Client: Which surface of this FixH family protein does my 93-residue minibinder cover?

Target: MIAAALISFSSAACAADADRSQDYRFEVVDQPVAVSAHSEFDVKLTKTSTGQPVENAQITQSRLEMTMTRPPQYKSATPGPTSTEMGGEVKLVGTPSPGLYRLMGDVSMPGTWKLGIVATVPGEAQPVEGTATFKAGR

Starting binder: GVYSFEGKIGDDKLTSEVDLMPEEEDNKPIFNDDGTITVYILVYSEKTGKLLPAKITAKIEKENDDDITVKKDSVKFILLNDKKTADATLKKN

Modelled complex:
Amino acid sequence: MIAAALISFSSAACAADADRSQDYRFEVVDQPVAVSAHSEFDVKLTKTSTGQPVENAQITQSRLEMTMTRPPQYKSATPGPTSTEMGGEVKLVGTPSPGLYRLMGDVSMPGTWKLGIVATVPGEAQPVEGTATFKAGR
Amino acid sequence: GVYSFEGKIGDDKLTSEVDLMPEEEDNKPIFNDDGTITVYILVYSEKTGKLLPAKITAKIEKENDDDITVKKDSVKFILLNDKKTADATLKKN
């Protein structure tokens, strides 16, 4: 049976040993997030296997990201690309309860944003990486 | 209708187009309580060749089912990344 070698697409298994990020979930709670240059919003970190909050994580990187795309142009000959990315770093400003991490950043327009986080988690040898999407508005 | 946007920060000319009555709901202007509108657009930097995200505000002059017009001297913008701001013009195409 030669098909077993194709099923041994086991690069996922090797990646699972080195990459613990799939064991964790980041979620922005209480949406929509306010549009503000100093918007505060909470991220919930849970362990996916238990649903339990993850306390005492150390957020080492966190970034907001949004892609803005130019609408179809009416008779426009404006040069250049049709989209750009915006975003910036956010900072931890509090831990309001176990497993909640309060961040502050420049949520500069309404729409759907992506938050990227790198955190060290107690008991993990490697940083945990994750993303969460959220809606910003008023 | 569609308007031509022109603004300037220092010696950098910024140009774009904006439709104040777009078909897509997500592209429609935000109507503020003070009689202004807010529109988020991309502007082209002639100096750098890059697109820059911007927030435009303008005072409504006339609004009906067919069009929105704005007061000429009321158009301002802010670049969302570096927060630089200036007056601008919107000219109907």
């Amino acid at each position: 049976m030669i098909a077993a070698a194709l099923i041994s697409f086991s690069s996922a298994a090797c990646a699972a040993d080195a990459d613990r990020s799939q064991d964790y979930r980041f979620e922005v709670v209480d949406q929509p997030v306010a549009v503000s240059a100093h918007s505060e919003f909470d991220v919930k970190l849970t362990k996916t296997s238990t649903g339990q909050p993850v306390e005492n994580a150390q957020i080492t990187q966190s970034r907001l990201e949004m892609t803005m795309t130019r609408p179809p142009q009416y008779k426009s000959a404006t040069p250049g690309p049709t989209s750009t990315e915006m975003g910036g770093e956010v900072k931890l400003v509090g831990t309001p309860s176990p497993g909640l991490y309060r961040l502050m950043g420049d949520v500069s327009m309404p729409g759907t944003w992506k938050l990227g986080i790198v955190a060290t988690v107690p008991g993990e040898a490697q940083p945990v990486e994750g993303t969460a999407t959220f809606k910003a508005g008023r | 209708g569609v308007y031509s946007f022109e603004g300037k920060i220092g010696d950098d000319k910024l140009t774009s187009e904006v439709d104040l009555m777009p078909e897509e709901e997500d592209n429609k202007p935000i109507f503020n309580d003070d009689g202004t509108i807010t529109v988020y657009i991309l502007v082209y930097s002639e100096k750098t060749g890059k697109l820059l995200p911007a927030k435009i505000t303008a005072k409504i002059e006339k609004e009906n089912d067919d069009d929105i017009t704005v007061k000429k001297d009321s158009v301002k913008f802010i670049l969302l990344n570096d927060k630089k701001t200036a007056d601008a013009t919107l000219k109907k195409n």

Consultant: It covers a patch of strands and neighbouring loops. Binder Tyr40, Leu42, Pro53 and Leu80 lie over target Met68, Met86 and Met109, while binder Lys83 forms a salt bridge with target Asp106. Every structure and outcome here is computed, with no measured affinity behind it.

Client: Take the best design so far as the template. If V2M/Y40R/L80M is the only difference, does binding stay the same?

Consultant: No, it is predicted to decrease. Binder Tyr40 rests against target Met109 and Pro110; Arg40 touches Met68 and Met109 and hydrogen-bonds to the Pro110 backbone. Binder Met80 loses target Ser108, while Met2 keeps Tyr74. Losing the aromatic ring may matter, but no replacement is isolated.

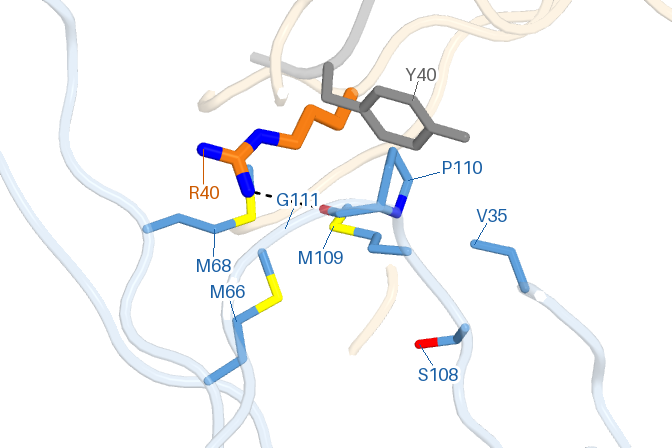
Y40R near target Met68, Met109 and Pro110, with the old side chain gray, the new one orange and target residues blue. Dashes in these pictures mark polar contacts in a single prediction; the text counts only contacts that most of the models share.

Client: Does P22G/I41E/E46D favour binding or disfavour it?

Consultant: The prediction disfavours it. Binder positions 22 and 46 have no lasting target contact, and 41 only grazes the surface before and after. Elsewhere, binder Leu51 loses target Arg70 and Leu80 loses Met86, although new hydrogen bonds appear. The effect may be indirect.

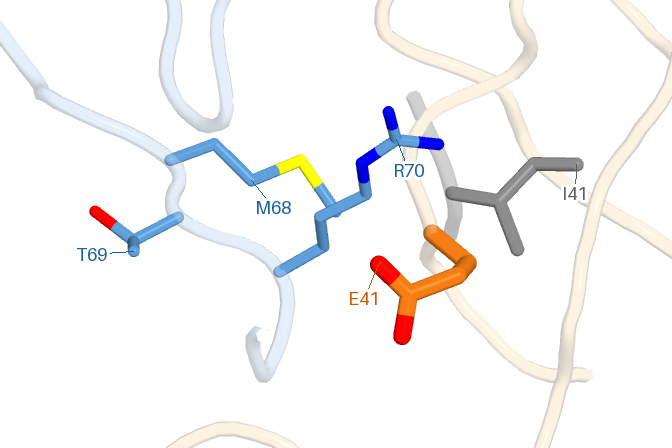
I41E beside target Met68, Thr69 and Arg70.

Client: Does I41N/L42N/N81P strengthen or weaken the complex?

Consultant: It weakens the modelled complex greatly, leaving no reliable placement. Binder Ile41 and Asn81 are peripheral in the template, but Leu42 nestles against target Met68, Thr69, Arg70 and Thr84. Polar asparagine may be a poor substitute there, though the other replacements could disturb the fold.

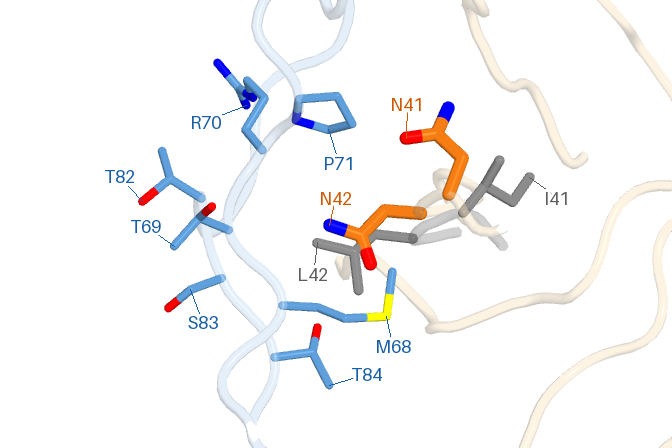
L42N and I41N with target Met68, Thr69, Arg70 and Thr84.

Client: How does S16G/N64D/K83Q alter the interaction?

Consultant: The predicted interaction is greatly diminished. Neutral Gln83 cannot keep the binder's salt bridge to target Asp106, and positions 16 and 64 have no stable contact either way. The lost charge pair is a plausible cause, although glycine may also destabilise its strand.

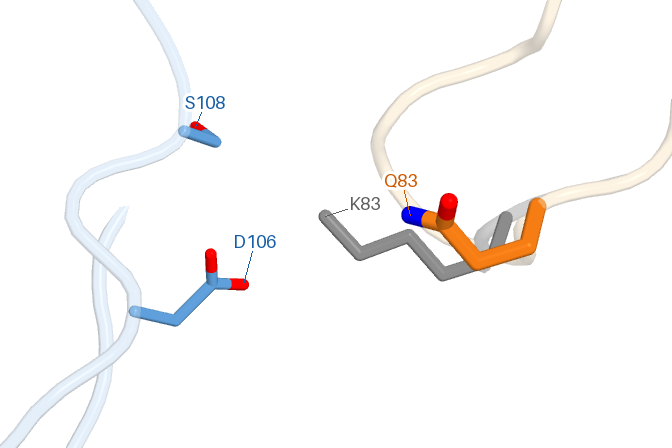
K83Q near target Asp106 and Ser108.

Client: With only P53H/K83V changed, is binding the same?

Consultant: No, it is expected to fall sharply, and no dependable pose emerges. Binder Pro53 sits against target Met86 in the template. Histidine is bulkier and more polar, while Val83 cannot pair with target Asp106; either could be responsible.

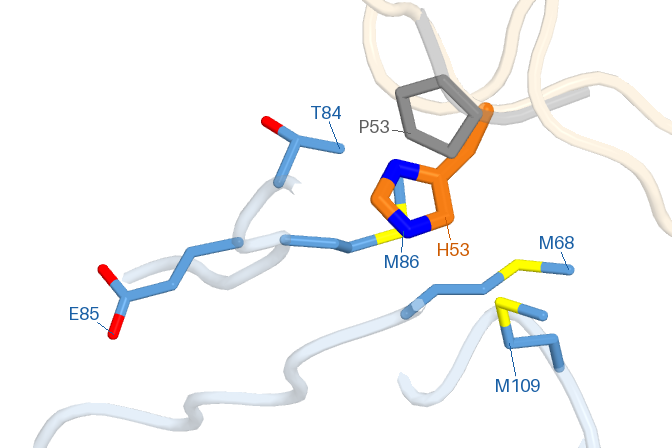
P53H near target Met68, Thr84 and Met86.

Client: Is Y44F/N93D favourable or unfavourable for binding?

Consultant: Neither, it seems from the prediction, so the template stays. Binder Phe44 keeps tyrosine's contacts with target Thr78 and Pro79 and adds Gly80, suggesting that the hydroxyl is dispensable. The binder's terminal residue 93 has no steady contact in either form.

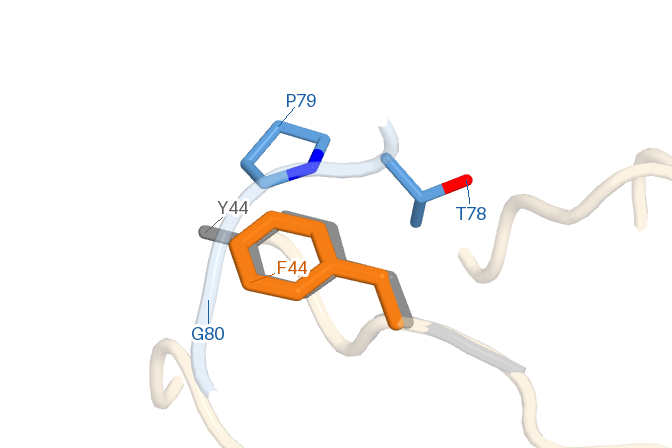
Y44F beside target Thr78, Pro79 and Gly80.

Client: Does V2A/E17D make the complex stronger or weaker?

Consultant: Neither, as modelled, and the template is unchanged. The smaller binder Ala2 still reaches target Tyr74. Binder Asp17 gives up glutamate's contact with target Ser76 and merely brushes Ala77 and Thr78, so this edge appears to tolerate shorter side chains.

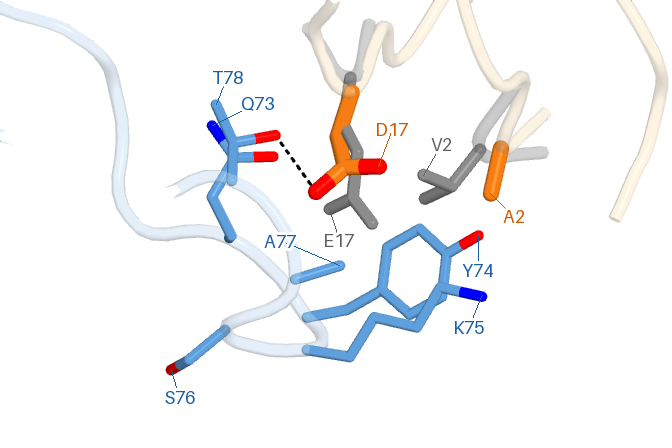
E17D and V2A with target Tyr74, Ser76, Ala77 and Thr78.

Client: What does I30P/L42H do to the interaction?

Consultant: It diminishes the computed interaction. Binder His42 keeps leucine's neighbours and adds hydrogen bonds to target Thr84 and the Met68 backbone, yet binder Leu51 loses target Pro81, Thr82 and Ser83. Binder Pro30 hardly meets the target and may distort its strand. Extra hydrogen bonds do not guarantee a gain.

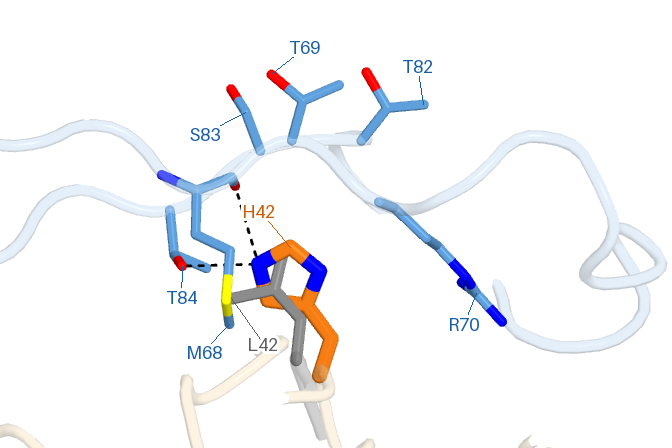
L42H among target Met68, Arg70, Ser83 and Thr84.

Client: If E17S/I30Y/Y44L is all that differs, does binding hold level?

Consultant: No, it is predicted to increase, and this design becomes the template. Binder Tyr30 lies against target Pro110 and Arg138, which isoleucine only skims; a broad ring suits both proline and arginine surfaces. Binder Ser17 exchanges contact with target Ser76 for a hydrogen bond to the Gln73 backbone. Binder Leu44 leaves target Thr78 and Pro79 and just grazes Tyr74. The gain belongs to the set.

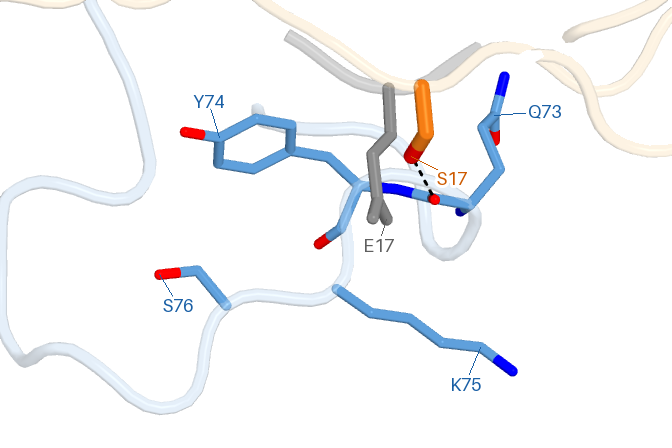
E17S near target Gln73, Tyr74 and Ser76.

Client: Does Y30E/P53M help binding or hinder it?

Consultant: It greatly hinders predicted binding. Binder Glu30 makes a salt bridge with target Arg138 but gives up the ring's packing, including that on Pro110. Binder Met53 spreads beyond target Thr84 and Met86 to Met66, Thr67, Met68 and Glu85. These additions apparently cannot make up for losing tyrosine, compact proline, or both.

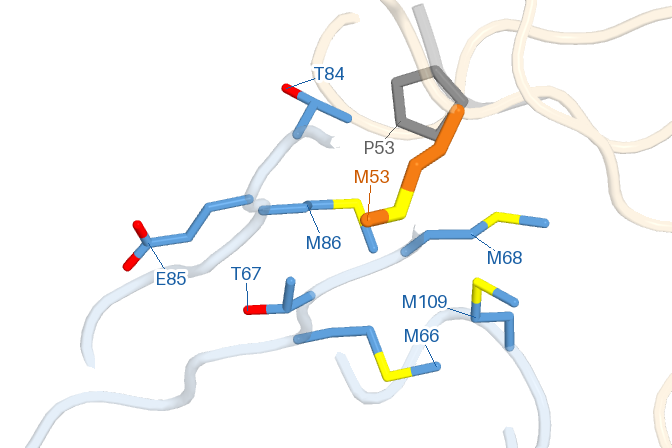
P53M among target Met66, Met68, Thr84 and Met86.

Client: Does N27L/Y40A/L42G tighten or loosen the complex?

Consultant: It loosens the modelled complex considerably, and the binder shifts. Its Ala40 loses target Pro110, and its Gly42 replaces leucine's packing with a backbone hydrogen bond to target Thr69. Binder residue 27, previously marginal, now meets target Thr67, Met68 and Pro81. Stripping two large side chains from the central strand probably costs more than that recovers.

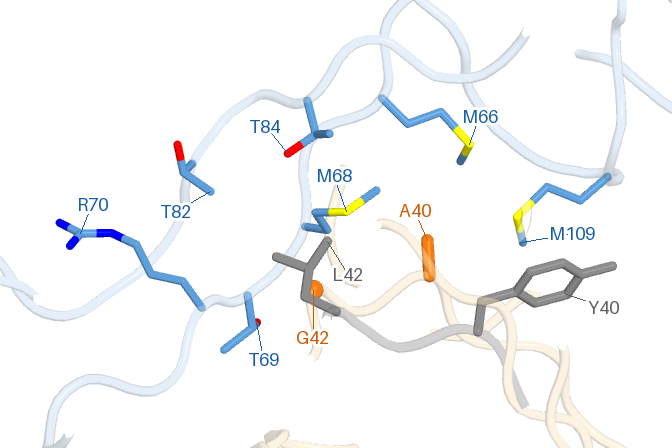
Y40A and L42G with target Met68, Thr69, Arg70 and Met109.

Client: Tell me how S17R/L80F changes the interaction.

Consultant: It is predicted to be much diminished, with no trustworthy arrangement to inspect. In the template, binder Ser17 bonds to the target Gln73 backbone, and the binder's loop residue Leu80 fits against target Met86, Ser108 and Met109. Both replacements are larger, so crowding is possible.

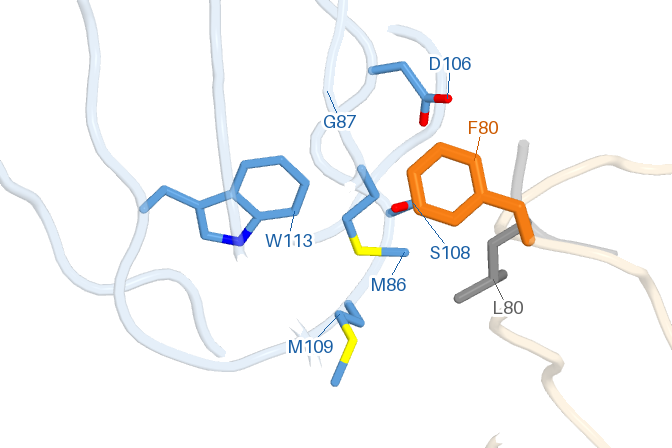
L80F laid onto the template's pose, near target Met86, Ser108 and Met109.

Client: Would L42N/P53L alone leave binding as it is?

Consultant: No, expected binding drops steeply, and the binder's position becomes uncertain. Its Leu42 otherwise covers target Met68, Thr69 and Arg70, and its Pro53 meets Thr84 and Met86. Asparagine removes nonpolar surface, while leucine lacks proline's shape and backbone restraint; both may contribute.

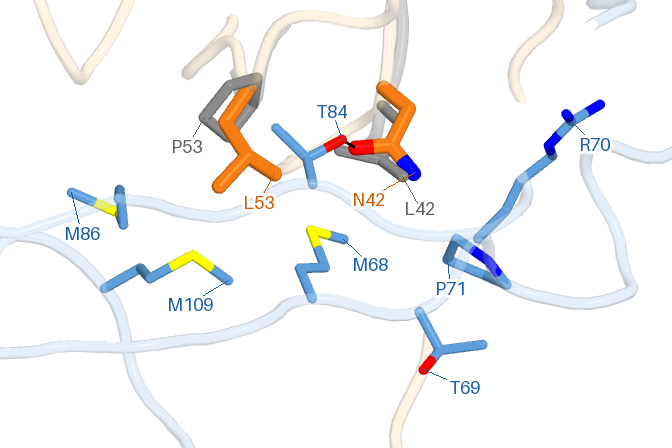
L42N and P53L with target Met68, Arg70, Thr84 and Met86.

Client: Does S17M/Y40Q/P53T work for binding or against it?

Consultant: Strongly against it in the prediction, which gives no settled pose. Binder Met17 lacks the hydroxyl for bonding to target Gln73, Gln40 lacks the ring that covers target Met109 and Pro110, and Thr53 replaces the proline beside target Met86. Their effects cannot be separated.

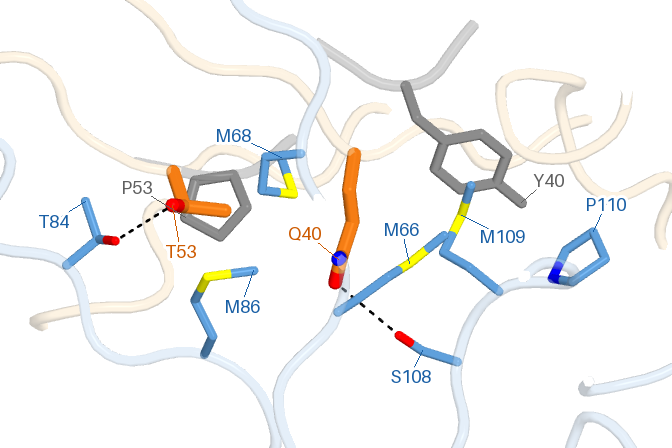
Y40Q and P53T with target Thr84, Met86, Met109 and Pro110.

Client: Is the complex strengthened or weakened by L42F/L80W?

Consultant: The computed complex is greatly weakened, and its pose changes. Binder Phe42 leaves target Thr69 and Arg70 for Met86 and Met109, keeping Met68. Binder Trp80 reaches target Val35 and hydrogen-bonds to Asp106, which loses its salt bridge to binder Lys83. The rings may be too bulky for the places that leucine fills.

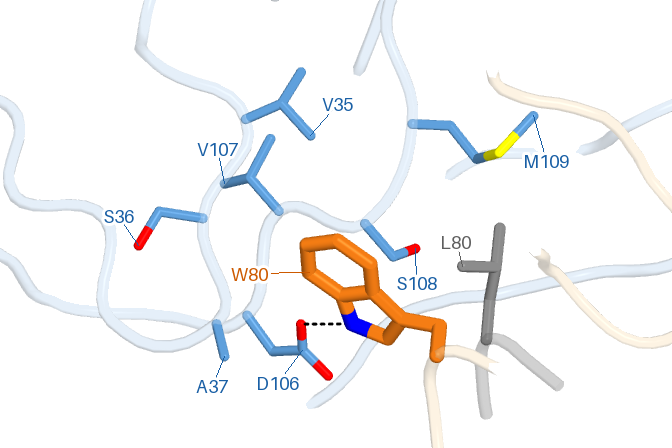
L80W near target Val35, Asp106 and Ser108.

Client: How does L44D/I78E affect the interaction?

Consultant: The predicted interaction is enhanced, making this the template. Where binder Leu44 scarcely reaches target Tyr74, Asp44 forms a salt bridge with Arg70. The binder's Leu42 backbone also gains a hydrogen bond to that arginine, and its Asp19 and Leu51 gain contact with target Tyr74 and Ser83, respectively. Binder residue 78 has no persistent contact before or after, so Asp44 is the likelier contributor, though it is not tested alone.

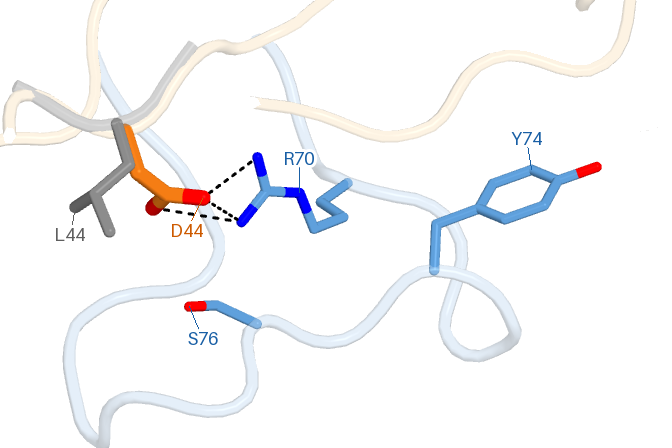
L44D near target Arg70, Tyr74 and Ser76.

Client: If only Y30I/L42D differs from that template, does binding remain the same?

Consultant: No, it is predicted to decrease greatly, without a credible pose. Binder Ile30 removes the ring from target Pro110 and Arg138. Binder Asp42 puts a charge where leucine covers target Met68, and burying it is probably costly even with Arg70 nearby.

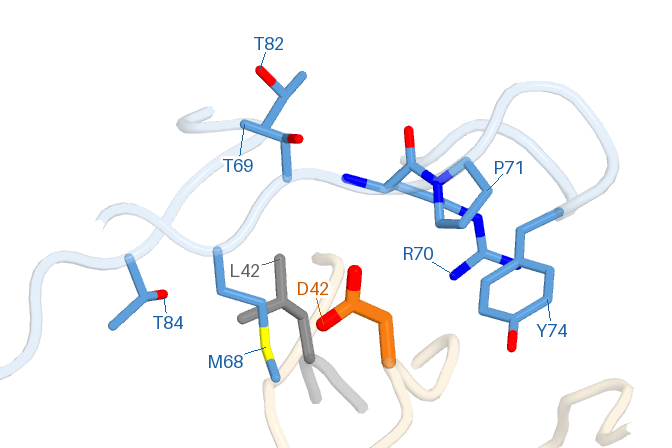
L42D among target Met68, Thr69 and Arg70.

Client: Which design comes out best overall?

Consultant: The one carrying E17S/I30Y/Y44D/I78E, with position 44 reached by way of leucine. It is predicted to bind better than the start, and its interface is modelled with confidence.

Final binder: GVYSFEGKIGDDKLTSSVDLMPEEEDNKPYFNDDGTITVYILVDSEKTGKLLPAKITAKIEKENDDDITVKKDSVKFELLNDKKTADATLKKN

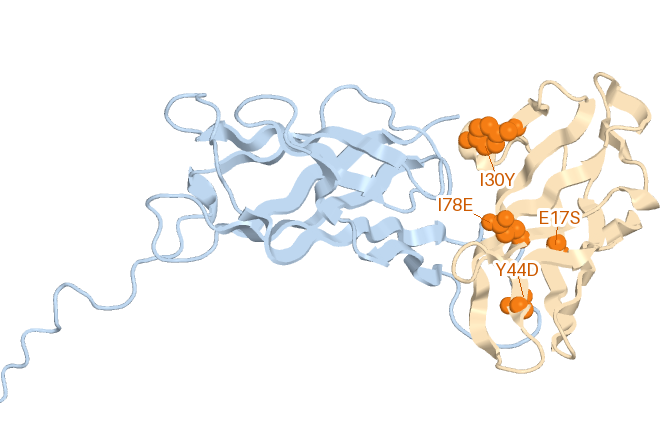
The final complex, with the target pale blue, the binder pale orange and side chains that differ from the start as orange spheres.

Client: What does this target want from a binder?

Consultant: The predictions favour a closely fitted, largely nonpolar centre: binder Tyr40 on target Met109 and Pro110, Leu42 on Met68 through Arg70, Leu51 on Pro81 through Ser83, Pro53 on Thr84 and Met86, and Leu80 on Ser108 and Met109. Around it, they favour an aromatic ring at binder position 30 against target Pro110 and Arg138, an acid at 44 facing Arg70, and lysine at 83 facing Asp106. In the final model, binder Asp19 also hydrogen-bonds to target Tyr74, and binder Asn32 and Thr38 to target Arg138.

They disfavour designs that remove the ring at binder position 40, replace Pro53, enlarge Leu80, neutralise Lys83, or make Leu42 polar, tiny or aromatic. Because the replacements come in groups, these preferences are inferences, but they suggest preserving the central fit and adding complementary contacts at its rim.